# Variants of a minibinder against a Cytophagales DUF4142 domain-containing protein

Target sequence: MKYIIVICILIGMVSCNQSKESKEIAEEKNRAKFENKPDEKDAQFVVETTSSLHTLIALTDVALEKNSAHAVATANKVKPELQNLLDEVEAYASAHVISIPTEATENSTREARRLLDEKPSEFDEKWCRKLRNTNKDFIGELESYGAKTSDLNIKTWLNSALPHARTIQDNLVDFENQLSQN

Starting binder: SDAILIAIFAIIAILLILKMIYHRRQIAAIEQANDEDDEWYYETGNDDYAEEGGEMRRRNGRRLTRNRRAYRQAARQLIAALLSIAVLASP

The predicted pose of the binder on its target:
Amino acid sequence: MKYIIVICILIGMVSCNQSKESKEIAEEKNRAKFENKPDEKDAQFVVETTSSLHTLIALTDVALEKNSAHAVATANKVKPELQNLLDEVEAYASAHVISIPTEATENSTREARRLLDEKPSEFDEKWCRKLRNTNKDFIGELESYGAKTSDLNIKTWLNSALPHARTIQDNLVDFENQLSQN
Amino acid sequence: SDAILIAIFAIIAILLILKMIYHRRQIAAIEQANDEDDEWYYETGNDDYAEEGGEMRRRNGRRLTRNRRAYRQAARQLIAALLSIAVLASP
Repeated sequence: MKYIIVICILIGMVSCNQSKESKEIAEEKNRAKFENKPDEKDAQFVVETTSSLHTLIALTDVALEKNSAHAVATANKVKPELQNLLDEVEAYASAHVISIPTEATENSTREARRLLDEKPSEFDEKWCRKLRNTNKDFIGELESYGAKTSDLNIKTWLNSALPHARTIQDNLVDFENQLSQN
Repeated sequence: SDAILIAIFAIIAILLILKMIYHRRQIAAIEQANDEDDEWYYETGNDDYAEEGGEMRRRNGRRLTRNRRAYRQAARQLIAALLSIAVLASP
């Protein structure tokens, strides 16, 4: 009896597998679809862009959950623009049969939600810093890939998307300046 | 014999605890480095949109994922070892 129970414990242990994140699943599916083709790099860009947009939206949602009066106003201004960009990338992905992440990664979500633990007096500054830095990296990713890609549809989208992403950055800088004046 | 099996699982449990401490320290170090980079980035006012910044963020995200999964796997293995000891030690 004892040894059968121990064996069952060990067998149950071996059967327990960790689930993959939606980003990992999308990357695996795209690797199978586009292996060794020029489109593989474009598909990976779409995955990374979608993941970055999920991260940015998760950060705006953190401000809405914290319900800081100043941060909520900024989040309500920038979130619709981020959602529109996400909708556009999702439409492009669907049209080209590119698999994409359906949510932010665990690490991105955890990092964003750590802001909820900040004191109310420190939240606005730290939230703005994180969102501004993340959006700045997003802009850099778009600019860098725009210089590398030969796909005209991606270049056309980037020409439309970059002004919106830069406007989001300007709104975040304006919020940051308002915090320093007060 | 039950005593020998209990000793084996106890040694495995100790090694798993050390593995968990290692991965917990790695997670803490990576999170601290990310927080310091965010603070530095903010203080310097650097407007460089270079791909290298985005690549480092993605690399650290992958490192965190690997370390968290390893920590969770070690924790599950430790629970199994402790349960096995408890079963072997019972009448």

The binder's two helices span a largely helical site. The target offers a mostly hydrophobic N-terminal stretch (Y3, V6, I9, L10, M13) and a polar, highly charged surface that includes N107, R110, K130, K136, D137 and E141. All structures and outcomes here come from computation, not from measurement. Each variant is built on and compared with the reference, the best design so far. Target residues are labelled as such; all others are the binder's.

1. G54N, R57H and R68D together are predicted to diminish binding. N54 gains a hydrogen bond to target D137, but H57 gives up the salt bridge to that residue. D68 pairs with target R110, at the price of losing the hydrogen bond to target N107 and facing the like charge of target E106. G61 and T65 also lose their bonds to that asparagine. The blame cannot be assigned to one edit.

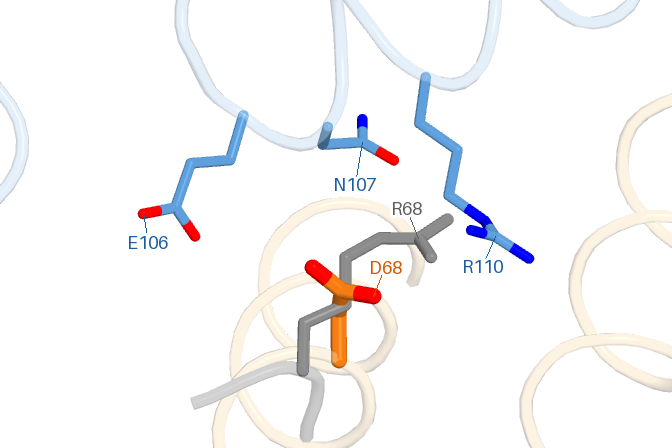
R68D beside target E106, N107 and R110, with the old side chain gray, the new one orange and target residues blue. Here and below, any dashes link polar atoms that lie close in one sampled model; a bond that most other predictions lack is treated as absent in the text.

2. L64S is expected to hurt badly. This second-helix leucine rests against target N107, and with serine the binder can no longer be placed reliably. A small polar side chain probably cannot supply the same packing, and may also weaken the helix.

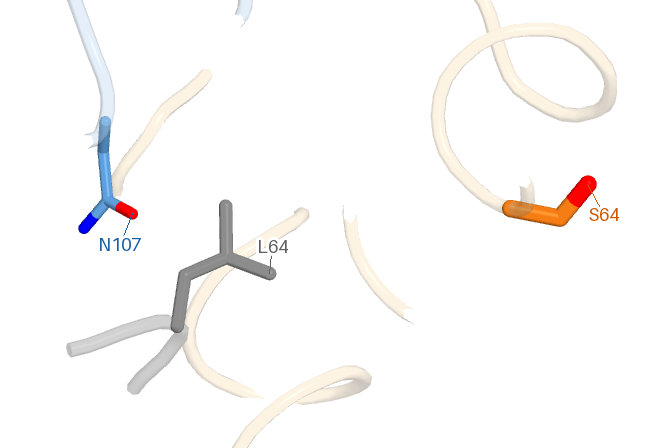
L64S overlaid on the reference pose, with target N107.

3. D47Y, in the connecting loop, is predicted to be tolerated. A backbone hydrogen bond to target K136 replaces the salt bridge and packing there, so that charge pair appears dispensable. The starting design remains the reference.

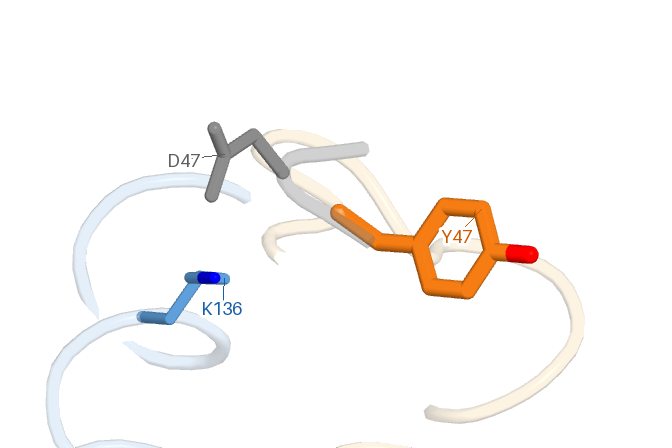
D47Y next to target K136.

4. D2L is predicted to be severely damaging. At the start of the first helix, aspartate forms a salt bridge with target K2 and a hydrogen bond with target Y3. Leucine's side chain can make neither, which may explain why no convincing complex emerges.

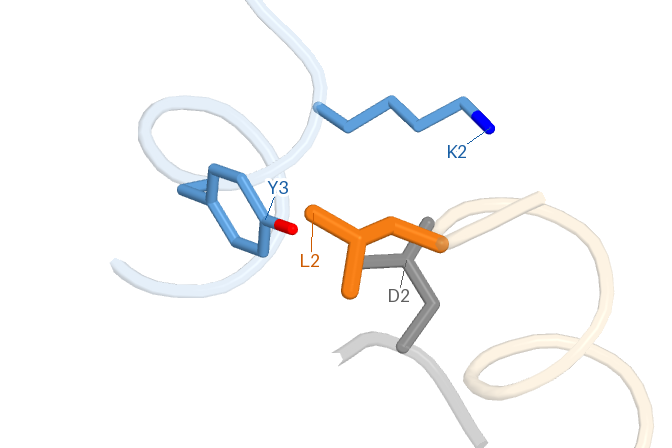
D2L superimposed on the reference pose, with target K2 and Y3.

5. Y49F leaves predicted binding about the same. Neither ring keeps in steady contact with the target from this loop position, so the hydroxyl seems to contribute little.

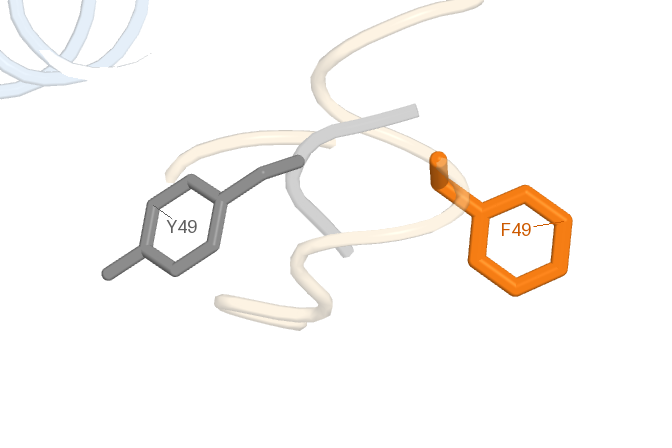
Y49F, with the old binder laid onto the new pose and no target residue near enough to draw.

6. With L83F, little change in binding is expected. The larger ring packs against target I9, which leucine only grazes, while D47 loses touch with target K136. The added hydrophobic contact brings no net gain, and the edit is not kept.

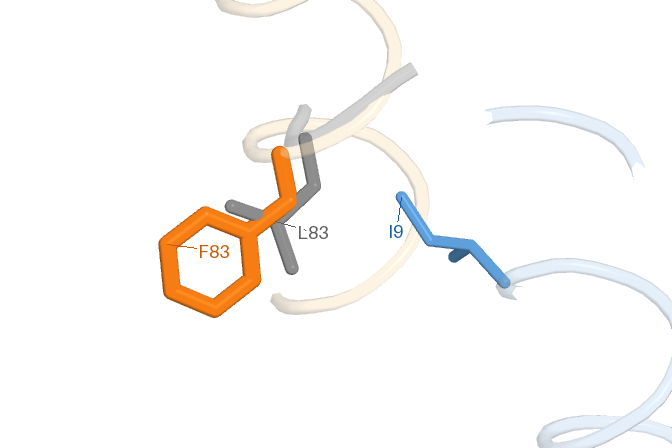
L83F alongside target I9.

7. Y49H is predicted to be neutral. Histidine, like tyrosine, makes no lasting contact from here. Y42 picks up packing against target E125, with no evident benefit.

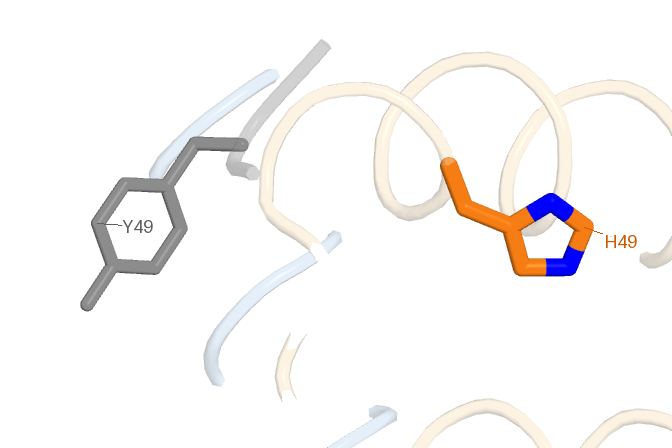
Y49H, with the old binder overlaid on the new pose and no target residue within drawing range.

8. Combining D38K, N46Q and L64S is predicted to diminish binding sharply, leaving no dependable docked structure. In the reference, D38 pairs with target K130 and the N46 backbone bonds to target K136. Lysine at 38 could repel its former partner, but L64S alone already causes a large loss, so the other edits cannot be judged.

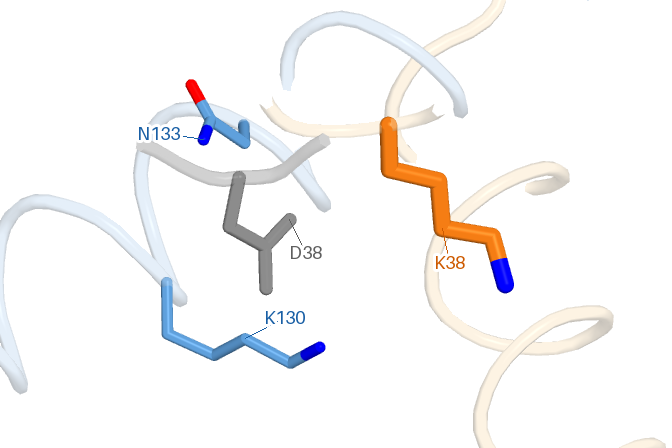
D38K placed on the reference pose, with target K130 and N133.

9. G53R is predicted to boost binding greatly. Glycine, early in the second helix, hardly reaches target D137, whereas arginine forms a salt bridge with it, taking over from R57. Elsewhere, E31 gains a salt bridge to target R114. A well-placed positive charge is the likely reason, perhaps helped by a steadier helix. This variant becomes the reference.

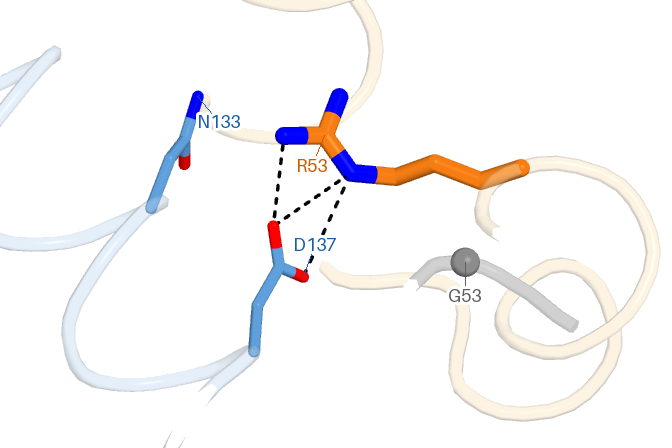
G53R with target N133 and D137.

10. R53L, R57K and R68W are together expected to hurt substantially. L53 loses the salt bridge to target D137. K57 drops the pairing that R57 now makes with target E111, yet stays near positive target K130. W68 still lies against target R110 but no longer bonds to target N107. Each edit removes a polar link, so any of them could contribute.

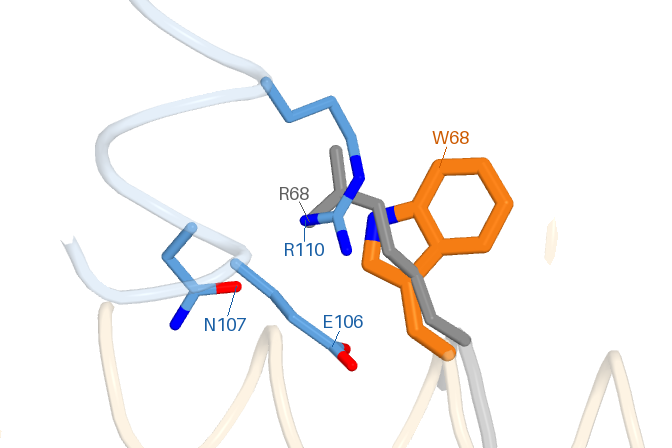
R68W among target E106, N107 and R110.

11. D2E is predicted to be tolerated. Glutamate keeps the salt bridge to target K2 and leans against target Y3 instead of hydrogen bonding to it. Set beside D2L, this suggests that negative charge matters more here than side-chain length.

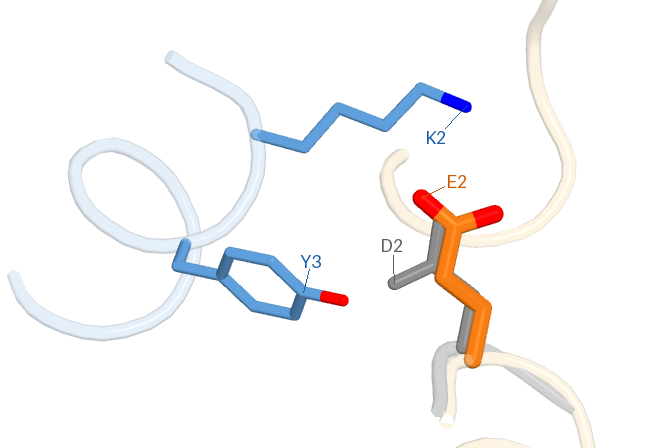
D2E near target K2 and Y3.

12. L88A is expected neither to help nor to hurt. Near the end of the second helix, alanine gives up packing against target Y3 and V6 but preserves the backbone hydrogen bond to target K2. Leucine's bulk seems unnecessary, perhaps because L5, F9 and V87 cover the same patch.

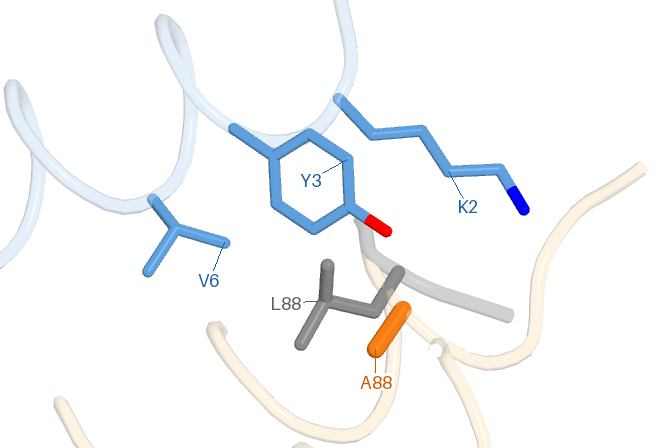
L88A with target K2, Y3 and V6.

13. R57N, R76V and P91D jointly have little effect on predicted binding. N57 sheds both an attraction to target E111 and a repulsion from target K130, which may cancel. V76 touches target C16 as arginine does, and the terminal edit loses only a glancing contact with target K2.

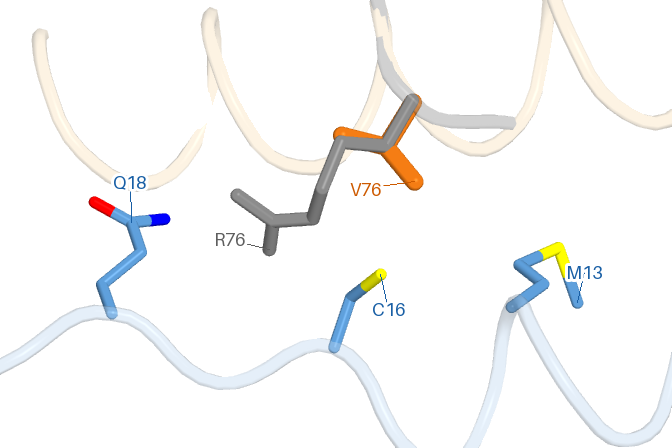
R76V beside target M13, C16 and Q18.

14. For Y41W, the prediction is essentially unchanged binding. Tryptophan preserves the first helix's packing against target N133 and K136 and adds a hydrogen bond to target D137. E31 meanwhile loses its salt bridge to target R114, possibly offsetting that gain. The G53R design remains the reference.

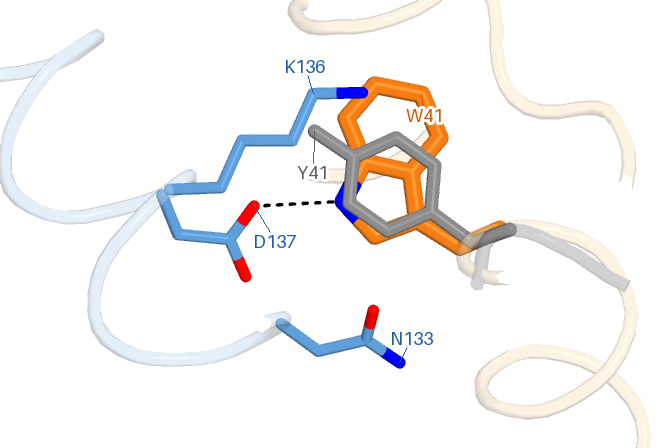
Y41W against target N133, K136 and D137.

15. Y42R, T65M and R69L are predicted to be highly damaging as a set, and the binder's placement becomes uncertain. In the reference, Y42 packs against target R129 and R132 and bonds to target E176, T65 bonds to target N107, and R69 pairs with target E24. Putting arginine among arginines and making two polar contacts hydrophobic are both plausible causes.

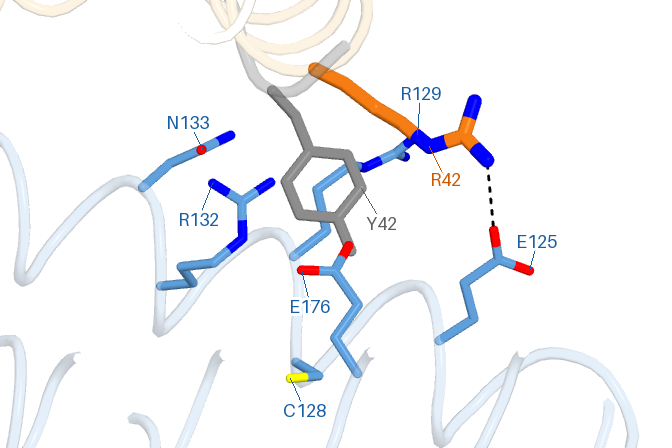
Y42R with target E125, C128, R129, R132, N133 and E176.

16. R69P is predicted to diminish binding steeply, with no trustworthy arrangement of the complex. Arginine contacts target Q18 and forms a salt bridge with target E24. Proline removes the charge and probably distorts the second helix, so the loss may reflect shape as much as contacts.

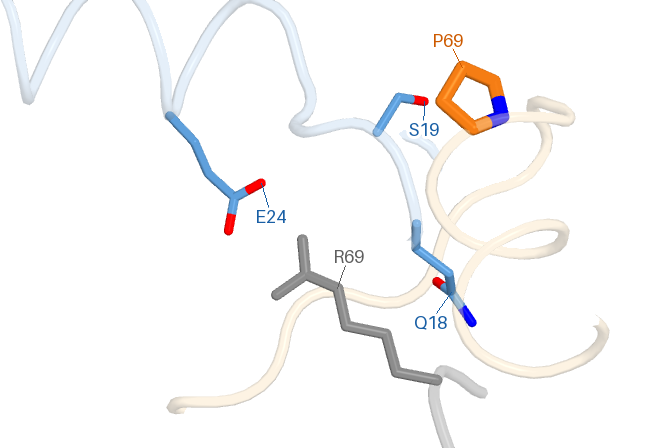
R69P laid over the reference pose, with target Q18, S19 and E24.

17. Together, D38I, Y42M and R69K are expected to hurt considerably. I38 touches target K130 without the salt bridge, and the backbone bond to target N133 disappears. M42 retains contact with target R129 but loses target R132 and E176. Since K69 still pairs with target E24, the first-helix edits look the likelier causes, although lysine also loses contact with target Q18.

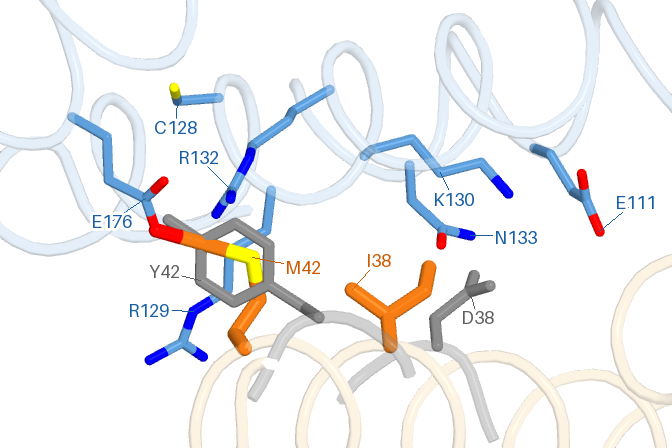
Y42M and D38I amid target E111, C128, R129, K130, R132, N133 and E176.

18. The combination of E36D, G54R and G61D is predicted to be advantageous. Where glycine has no steady contact, R54 lies across target D137, G140 and E141 and forms a salt bridge with the glutamate, as R58 now does too. D61 adds a side-chain hydrogen bond to the existing backbone bond with target N107. Position 36 makes no lasting contact either way. R54 and D61 are thus the likely contributors, though neither is tested alone. All three edits are carried forward.

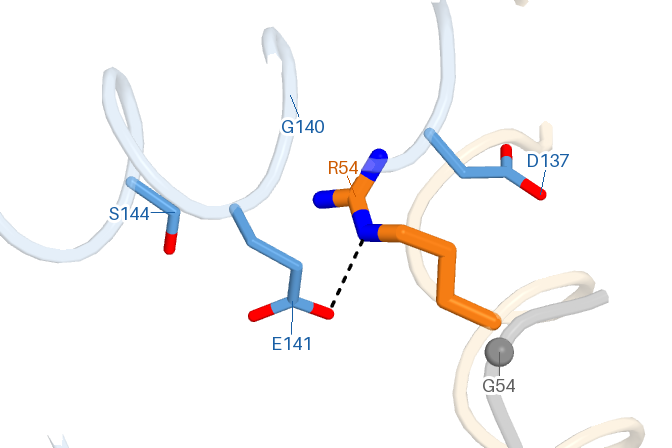
G54R with target D137, G140, E141 and S144.

The best design is variant 18, which carries E36D, G53R, G54R and G61D and is predicted to bind far better than the start.

Final binder: SDAILIAIFAIIAILLILKMIYHRRQIAAIEQANDDDDEWYYETGNDDYAEERREMRRRNDRRLTRNRRAYRQAARQLIAALLSIAVLASP

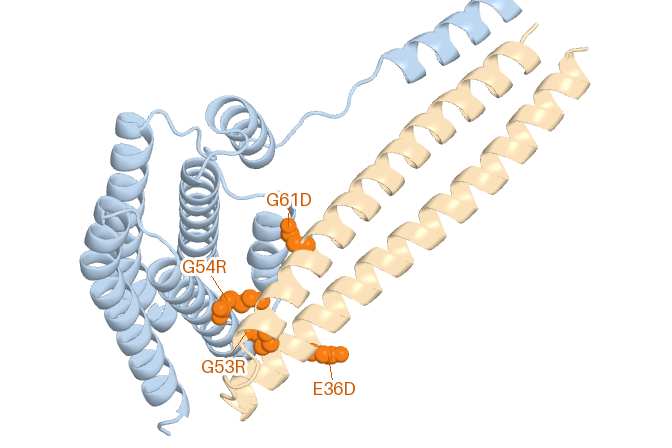
The whole final complex, with the target pale blue, the binder pale orange and side chains that differ from the start as orange spheres.

Against this target, the predictions favor arginines early in the second helix, facing acidic target D137 and E141. The evidence is direct for position 53 and comes from a combined variant for 54. They also favor an acidic residue at 2 for target K2, and leucine at 64 against target N107. Combined variants suggest keeping hydrogen-bonding side chains at 61, 65 and 68 around that asparagine, along with D38 for target K130, Y42 for target R129, R132 and E176, and R69 for target Q18 and E24.

Positions 41, 47, 49, 83 and 88 accept the replacements tried, without predicted gain. The predictions argue against a hydrophobic residue at 2, a small polar one at 64, proline within the second helix, and stripping away several polar contacts at once.